Researcher: The target is DNA polymerase I from Gammaproteobacteria, possibly a single domain of it: MTNTILGPEEVVNKYGVPPELIIDFLALMGDSSDYIPGVPGVGEKTAQALLQGLGGLDTLYAEPEKIAGLSFRGAKTMAAKLEQNKEVAYLSYQLATIKTDVELELTCEQLEVQQPAAEELLGAVQKV

The starting minibinder is: QSLRRMIARLEELLIDLLRRMGVQDPEEKLKIVKSIALNAKSAEEAFDEIIKRFPPKSEPARRIMRALIMRYWRALQQQ

In silico complex, binder last:
């Protein structure tokens, strides 16, 4: 709902996943506001259950036999759904990575505009 | 600057998609995709016009193409 930048604790509170898994989370659930398709039929709660259960997109594809034991509706057929949608899941991961990189870069630009002296310091430290 | 980087990355993904679809000279054909997107009045119109020129051969390819074109159109409008 909001477009505010969230700190790590706010991400965990809002999405139920650690910050290092937010890209995996968006890759599964999608994000219609940024045209990230996600896996069809995987919403917020299913994505949370998958990641809380197995810990990442790569693990979901490496250990699909463990998915059927998770506690959500559709768990028994989810491995097949993930396999059928593997290409769109990893495309969604790439799109979510682009979104996150853009959001980080815009934050740095906002600091530079507001504090020109800090711009020189940030440029020297943040050579990326 | 961040917008330029996002557009460049989306263009790389579009070129790769065109290449995997068997489109000849996909970097050159991206110019057609960009022209259609710049002239379209909505993301849906951009997608509809682009698939007339570069029809996807499967539903997964169509879904991927739609996602890339919709995001690309929005990036081009921003800005």
């Amino acid at each position: 709902m909001t477009n505010t930048i969230l700190g790590p604790e706010e991400v965990v509170n809002k999405y139920g996943v650690p910050p290092e898994l937010i890209i995996d989370f968006l890759a599964l659930m999608g994000d219609s506001s940024d045209y990230i398709p996600g896996v069809p039929g995987v919403g917020e709660k299913t994505a949370q259950a998958l990641l809380q259960g197995l810990g990442g997109l790569d693990t979901l594809y490496a250990e699909p036999e463990k998915i059927a034991g998770l506690s959500f509706r559709g768990a028994k057929t989810m491995a097949a759904k993930l396999e059928q949608n593997k290409e769109v899941a990893y495309l969604s991961y790439q799109l979510a990575t682009i979104k996150t990189d853009v959001e980080l870069e815009l934050t740095c630009e906002q600091l530079e505009v507001q504090q020109p002296a800090a711009e020189e310091l940030l440029g020297a430290v943040q050579k990326v | 600057q961040s917008l330029r980087r996002m557009i460049a990355r989306l263009e790389e993904l579009l070129i790769d998609l065109l290449r995997r679809m068997g489109v000849q000279d996909p970097e050159e054909k991206l110019k057609i995709v960009k022209s259609i997107a710049l002239n379209a009045k909505s993301a849906e119109e951009a997608f509809d016009e682009i698939i007339k020129r570069f029809p996807p051969k499967s539903e997964p390819a169509r879904r991927i193409m739609r996602a890339l074109i919709m995001r690309y159109w929005r990036a081009l409008q921003q800005q």

Modeller: All structures and effects on binding here are computed, judged from how a structure prediction rates the interface rather than measured.

Researcher: The first design has Arg71Asn, in the binder's fourth helix. What happens?

Modeller: The modelled interaction gets stronger, making this the incumbent, the best design so far and the base for further mutations. Arginine rests against the target's Asp34 and Tyr35. The shorter asparagine hydrogen-bonds to the backbone of Tyr35 and touches target Leu95, so a compact amide seems to suit this spot. Binder Ala43 also gains contact with Tyr35, and binder Arg74 a hydrogen bond to the Asp34 backbone.

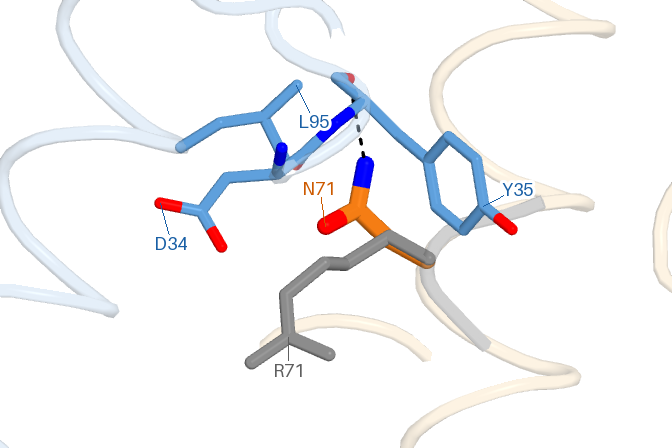
Arg71Asn, with the old side chain gray, the new one orange, and target residues Asp34, Tyr35 and Leu95 blue. Here and below, any dashes link polar atoms that lie close in one sampled model; the description keeps to bonds found in a majority of the models.

Researcher: What about Arg20Val, in the binder's first helix?

Modeller: It is expected to hurt badly, so arginine stays. In the incumbent, Arg20 forms a salt bridge with the target's Glu87. Valine has neither the charge nor the reach for that, a likely cause, though this design's placement is too uncertain to describe new contacts.

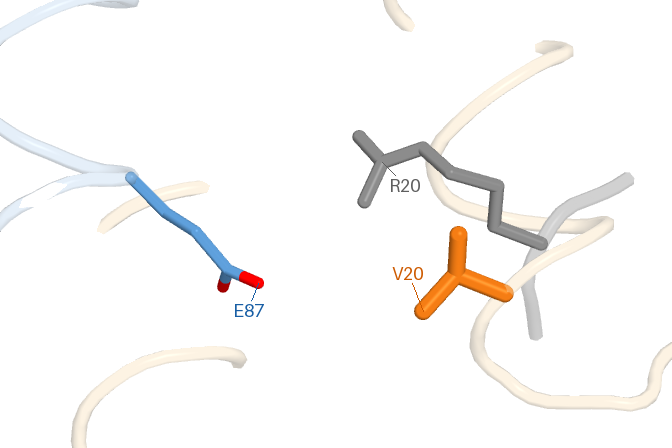
Arg20Val, shown with target residue Glu87.

Researcher: And Arg5Tyr, earlier in that helix?

Modeller: Predicted binding is about the same, and the incumbent stands. Arginine's salt bridge with target Glu105 goes, tyrosine finds no lasting partner, and binder Ser2 loses its hydrogen bond to Glu105. These polar links apparently contribute little.

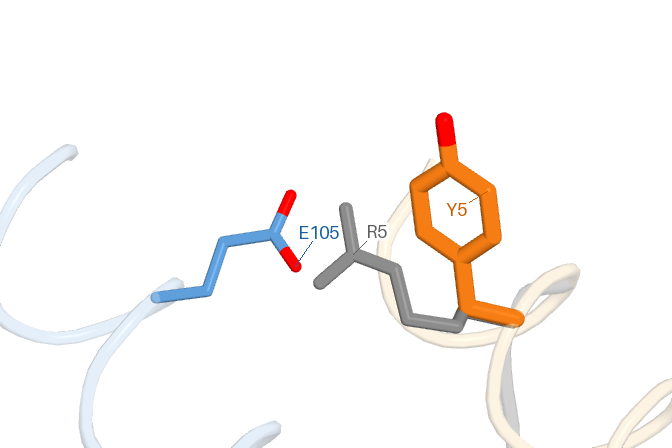
Arg5Tyr, shown with target residue Glu105.

Researcher: How does Met70Lys fare, in the fourth helix?

Modeller: It leaves the modelled interaction essentially unchanged, so methionine remains. Both side chains lie against the target's Tyr35. Lysine's hydrocarbon stem can probably stand in for methionine beside the aromatic ring.

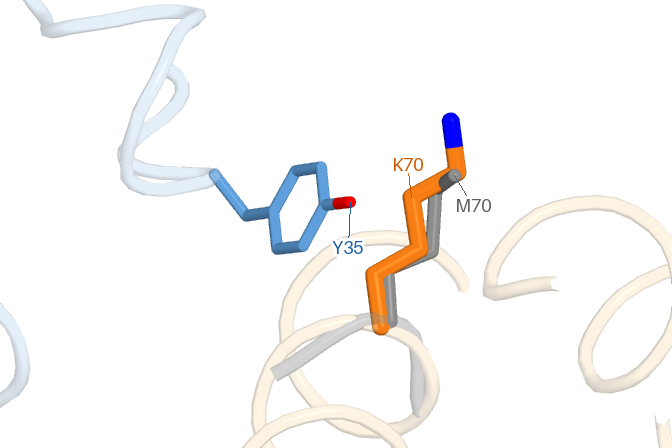
Met70Lys and the target's Tyr35.

Researcher: What does Arg74His do, a turn further along?

Modeller: It is expected to help, and joins Asn71 in the incumbent. Arginine makes a salt bridge with target Asp34, hydrogen-bonds to the backbone of Ser33 and Asp34, and leans on Asp34 and Tyr35. Histidine concentrates on Tyr35, both touching it and hydrogen-bonding to it. A compact polar ring may fit this loop better than a flexible charged chain. Elsewhere, binder Met6 gains contact with target Lys99, while binder Ala43 leaves Tyr35.

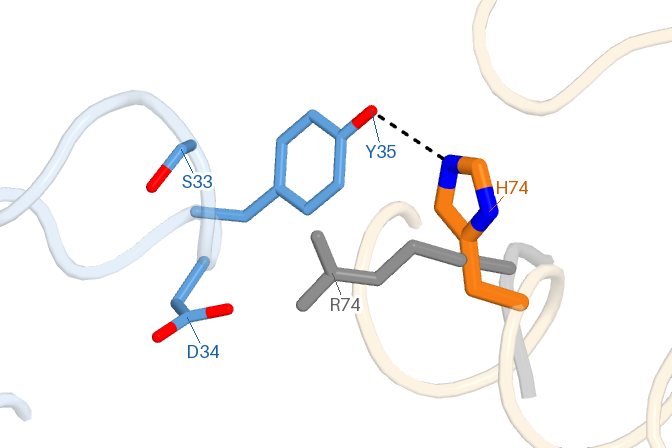
Arg74His, with the target's Ser33, Asp34 and Tyr35.

Researcher: Back in the first helix, what comes of Arg5Asn?

Modeller: There is no appreciable change in predicted binding, and the mutation is not kept. In this incumbent Arg5 only grazes target Glu105, as does asparagine, which again suggests a tolerant position. Binder Met6 loses contact with target Lys99 at no evident cost.

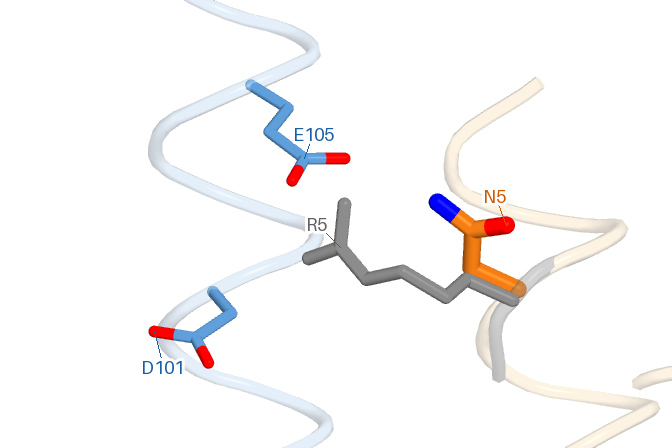
Arg5Asn, with the target's Asp101 and Glu105.

Researcher: What is the call on Asn71His, in the fourth helix?

Modeller: The modelled interaction gets much weaker, and the incumbent holds. Asn71 by now hydrogen-bonds to the target's Lys99 as well as the Tyr35 backbone, while touching Leu95. Histidine keeps Leu95 but trades those bonds for one to the target's Asp34 backbone. Binder His74 also loses its hold on Tyr35, and binder Met6 parts from Lys99. The bulkier ring may unsettle its neighbours.

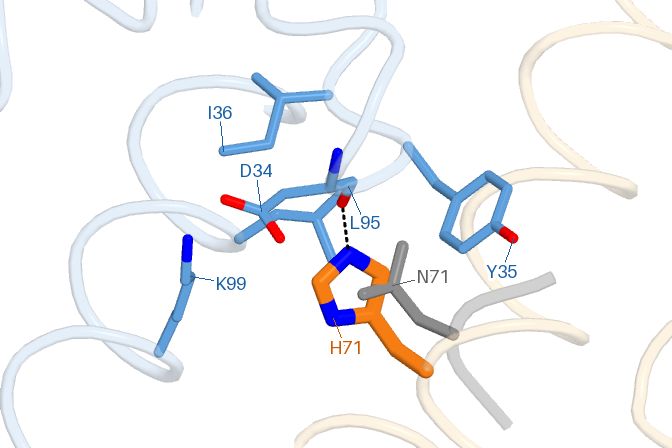
Asn71His among target residues Asp34, Tyr35, Ile36, Leu95 and Lys99.

Researcher: And Asn71Glu at the same position?

Modeller: That is expected to hurt greatly, so it is dropped. Glutamate forms a salt bridge with target Lys99 and touches Tyr35, but lacks asparagine's backbone hydrogen bond and Leu95 contact. A charged carboxylate cannot donate a hydrogen bond as an amide can, which may matter here. The bridge from binder Arg20 to target Glu87 also disappears.

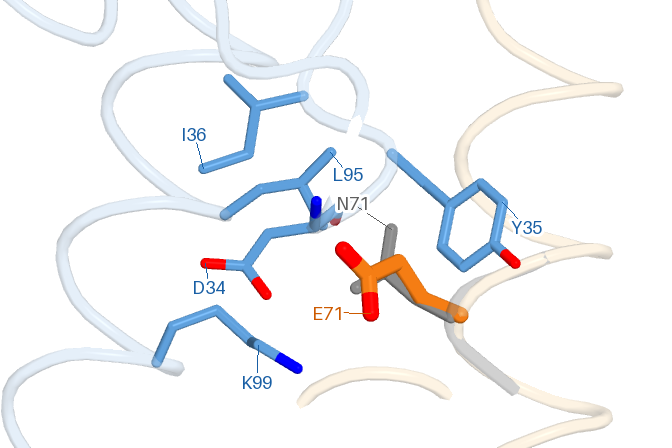
Asn71Glu among target residues Asp34, Tyr35, Ile36, Leu95 and Lys99.

Researcher: How does Arg20His, in the first helix, compare with the incumbent?

Modeller: Its modelled interaction is far weaker, and Arg20 is retained. The salt bridge to target Glu87 gives way to no consistent contact. Histidine is shorter and mostly uncharged at neutral pH, so it is probably a poor partner for that glutamate.

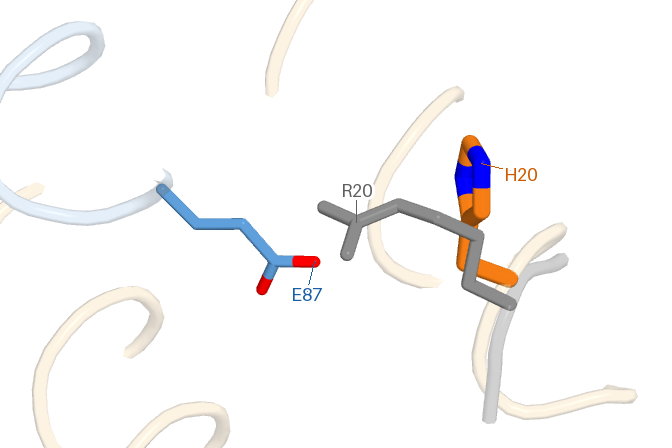
Arg20His and the target's Glu87.

Researcher: What if Asn71Arg restores the starting residue there?

Modeller: Predicted binding weakens sharply, so asparagine stays. Its hydrogen bonds to the target's Tyr35 backbone and Lys99 vanish, and arginine merely brushes Asp34, Tyr35, Leu95, Ile98 and Lys99. Binder Met6 also loses Lys99. This agrees with the first design: arginine seems too long to settle here, and its charge may be unwelcome near a lysine.

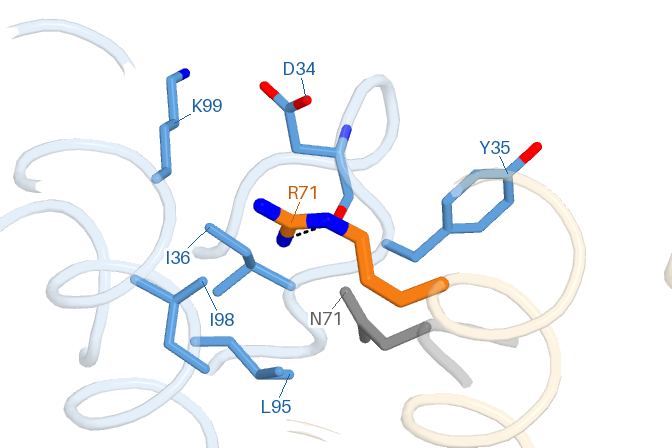
Arginine and asparagine in Asn71Arg, with target residues Asp34, Tyr35, Ile36, Leu95, Ile98 and Lys99.

Researcher: What follows from Met6Leu, in the first helix?

Modeller: The modelled interaction gets weaker, and the incumbent is unchanged. Methionine spans the target's Ile98, Lys99 and Val102, whereas leucine reaches only Ile98. Both are hydrophobic, so shape is the likely difference, with the longer, unbranched chain covering more of this helical surface.

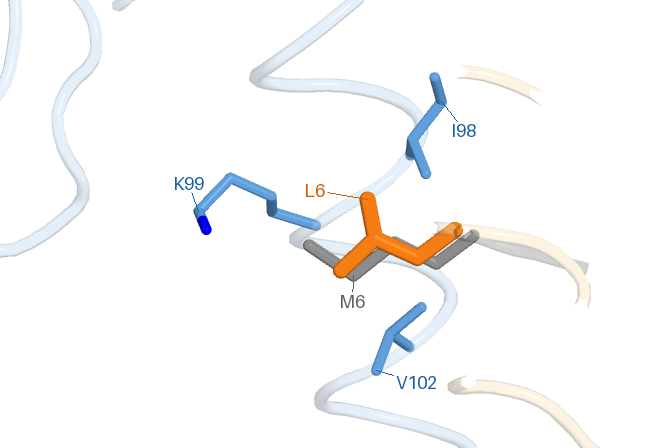
Met6Leu, with the target's Ile98, Lys99 and Val102.

Researcher: And Ser2Trp, near the binder's amino terminus?

Modeller: It is expected to hurt, so serine remains. Serine sits against target Val102 and Glu105 and hydrogen-bonds to the latter. Tryptophan touches both and adds Leu106, but loses the bond, while binder Met6 loses target Lys99. Those links go in other designs without penalty, so the contacts do not clearly explain this result.

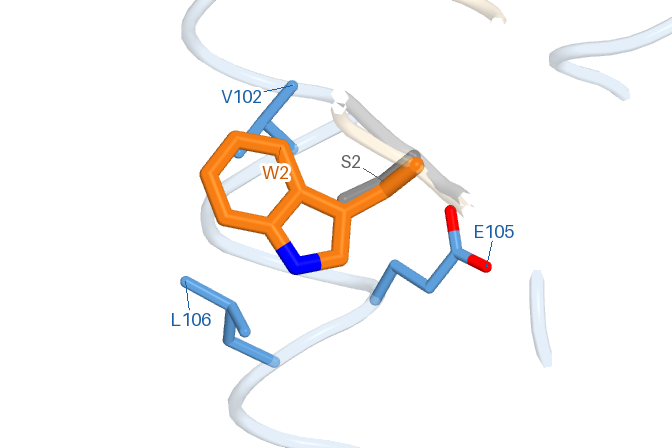
Ser2Trp, with the old binder laid onto the new pose and target residues Val102, Glu105 and Leu106 drawn.

Researcher: In the fourth helix, what does Asn71Lys give?

Modeller: A much weaker modelled interaction, and the design is set aside. Lysine touches the target's Tyr35 and hydrogen-bonds to the Asp34 backbone, but gives up asparagine's bonds to the Tyr35 backbone and Lys99, along with the Leu95 contact. Binder Met6 loses Lys99 too. A long, positive side chain seems unable to reproduce the amide's geometry.

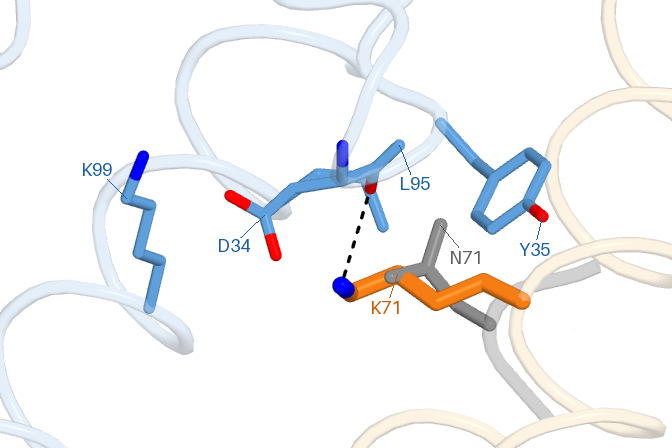
Asn71Lys, with the target's Asp34, Tyr35, Leu95 and Lys99.

Researcher: How about Arg20Leu, in the first helix?

Modeller: It is expected to hurt severely, and the incumbent keeps arginine. The prediction gives no reliable arrangement from which to read leucine's contacts. Like valine and histidine, though, it lacks arginine's long, positively charged side chain, which points to the salt bridge with target Glu87 as important.

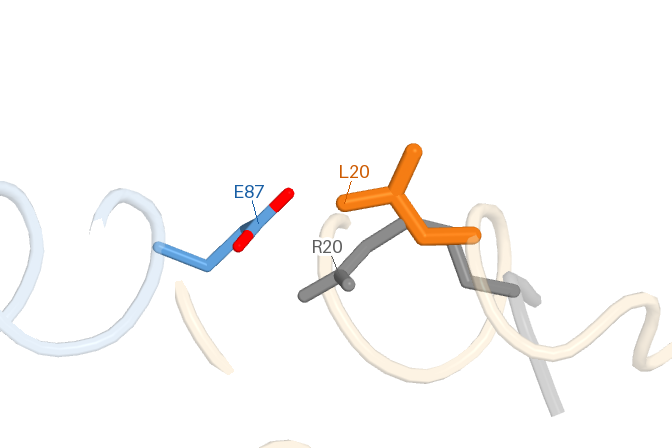
Arg20Leu, shown with target residue Glu87.

Researcher: What happens with Asn71Pro?

Modeller: The modelled interaction weakens greatly, so Asn71 carries on. Proline touches target Tyr35, but the hydrogen bonds to that residue's backbone and to Lys99 are gone, as is the Leu95 contact. Its side chain has no polar group, and it may also distort the binder's fourth helix.

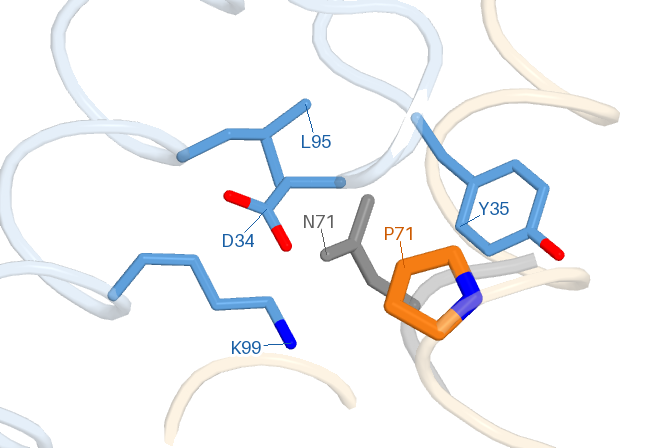
Asn71Pro, with the target's Asp34, Tyr35, Leu95 and Lys99.

Researcher: And Ile64Met, earlier in that helix?

Modeller: The modelled interaction gets stronger, and this design becomes the incumbent. Isoleucine lies against the target's Glu87 and Leu91; methionine keeps both and also reaches Val88. Its flexible, unbranched chain plausibly follows this patch more closely. Binder Arg9 gains a hydrogen bond to target Gln94, which may contribute, while binder Met6 loses target Lys99.

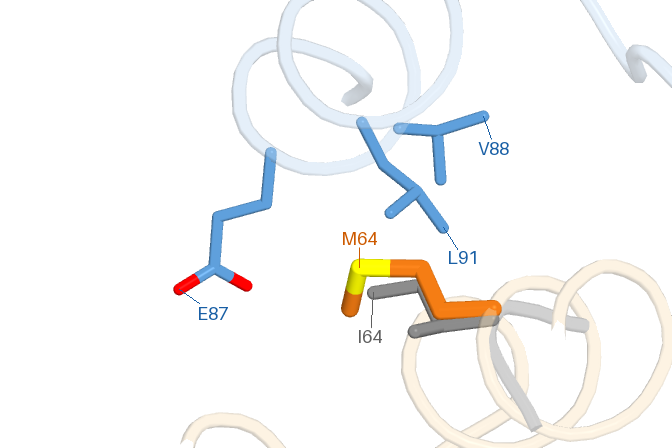
Ile64Met, with target residues Glu87, Val88 and Leu91.

Researcher: What does Met64Arg do at that position?

Modeller: It is expected to hurt a great deal, so methionine is kept. Arginine still touches target Glu87 and Leu91 and even adds a salt bridge to Glu87. However, the Val88 contact goes, as does the bond from binder Arg9 to target Gln94. The new charge pair apparently cannot make up for placing a charged group at a partly hydrophobic patch.

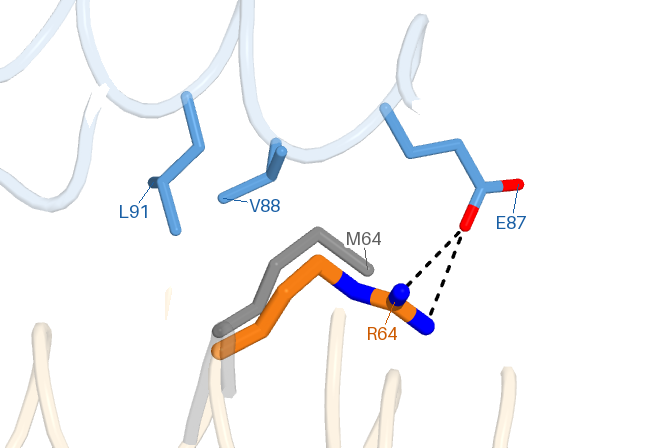
Met64Arg, with target residues Glu87, Val88 and Leu91.

Researcher: What about the neighbouring mutation, Arg63Ile?

Modeller: That is expected to help, and it enters the incumbent. Arginine only skims the target's Pro40, Asn85 and Val88, while isoleucine settles against Pro37 and Val88. The gain probably comes from replacing a loosely held charged chain with a hydrophobic one that matches those nonpolar residues.

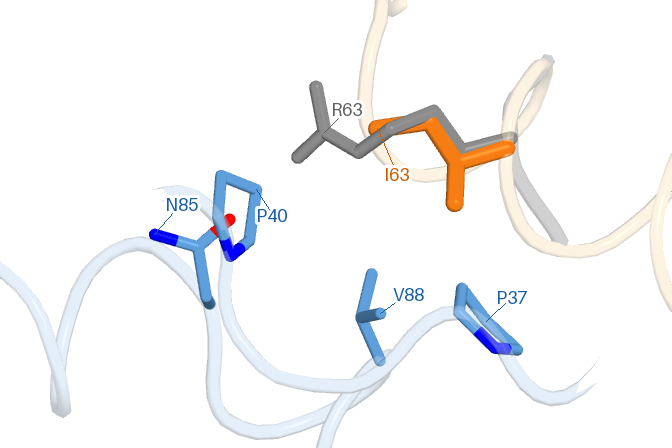
Arg63Ile, with the target's Pro37, Pro40, Asn85 and Val88.

Researcher: Which design is best overall?

Modeller: The one combining Arg63Ile, Ile64Met, Arg71Asn and Arg74His. Its modelled interaction is far stronger than the starting design's, and its interface is predicted with confidence.

Its sequence is: QSLRRMIARLEELLIDLLRRMGVQDPEEKLKIVKSIALNAKSAEEAFDEIIKRFPPKSEPARIMMRALIMNYWHALQQQ

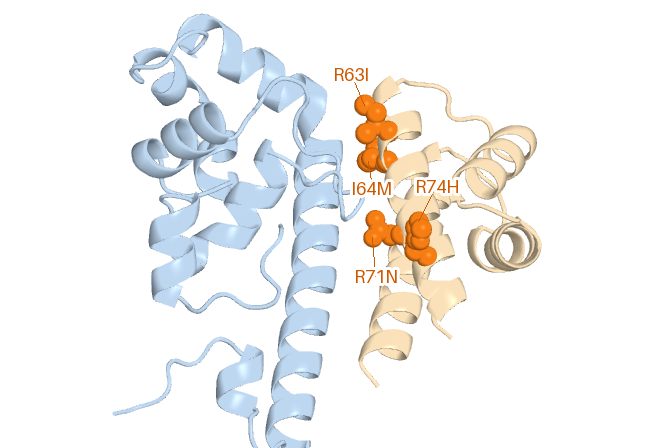
The whole final complex, with the target pale blue, the binder pale orange, and side chains that differ from the start as orange spheres.

Researcher: So what does this target want from a binder?

Modeller: The predictions favor precise polar anchors with hydrophobic contact between them. One anchor is binder Arg20, whose long, positive side chain pairs with target Glu87. Another is binder Asn71, a small amide that in the final design hydrogen-bonds to the target's Lys99 and the backbone of Asp34 and Tyr35. Nearby, binder His74 offers a polar ring to Tyr35.

For the nonpolar surfaces, they favor binder Ile63 against target Pro37 and Val88, binder Met64 against target Val88 and Leu91, and binder Met6 across target Ile98 and Val102. Binder position 5 tolerates tyrosine or asparagine, and position 70 tolerates lysine.

They argue most strongly against shorter, uncharged residues at binder position 20, against histidine, proline or charged residues at 71, and against arginine at 64. Leucine at 6 and tryptophan at 2 are also disfavored. An extra salt bridge is not enough to improve predicted binding when it comes at the cost of a well-placed hydrogen bond or a close hydrophobic fit.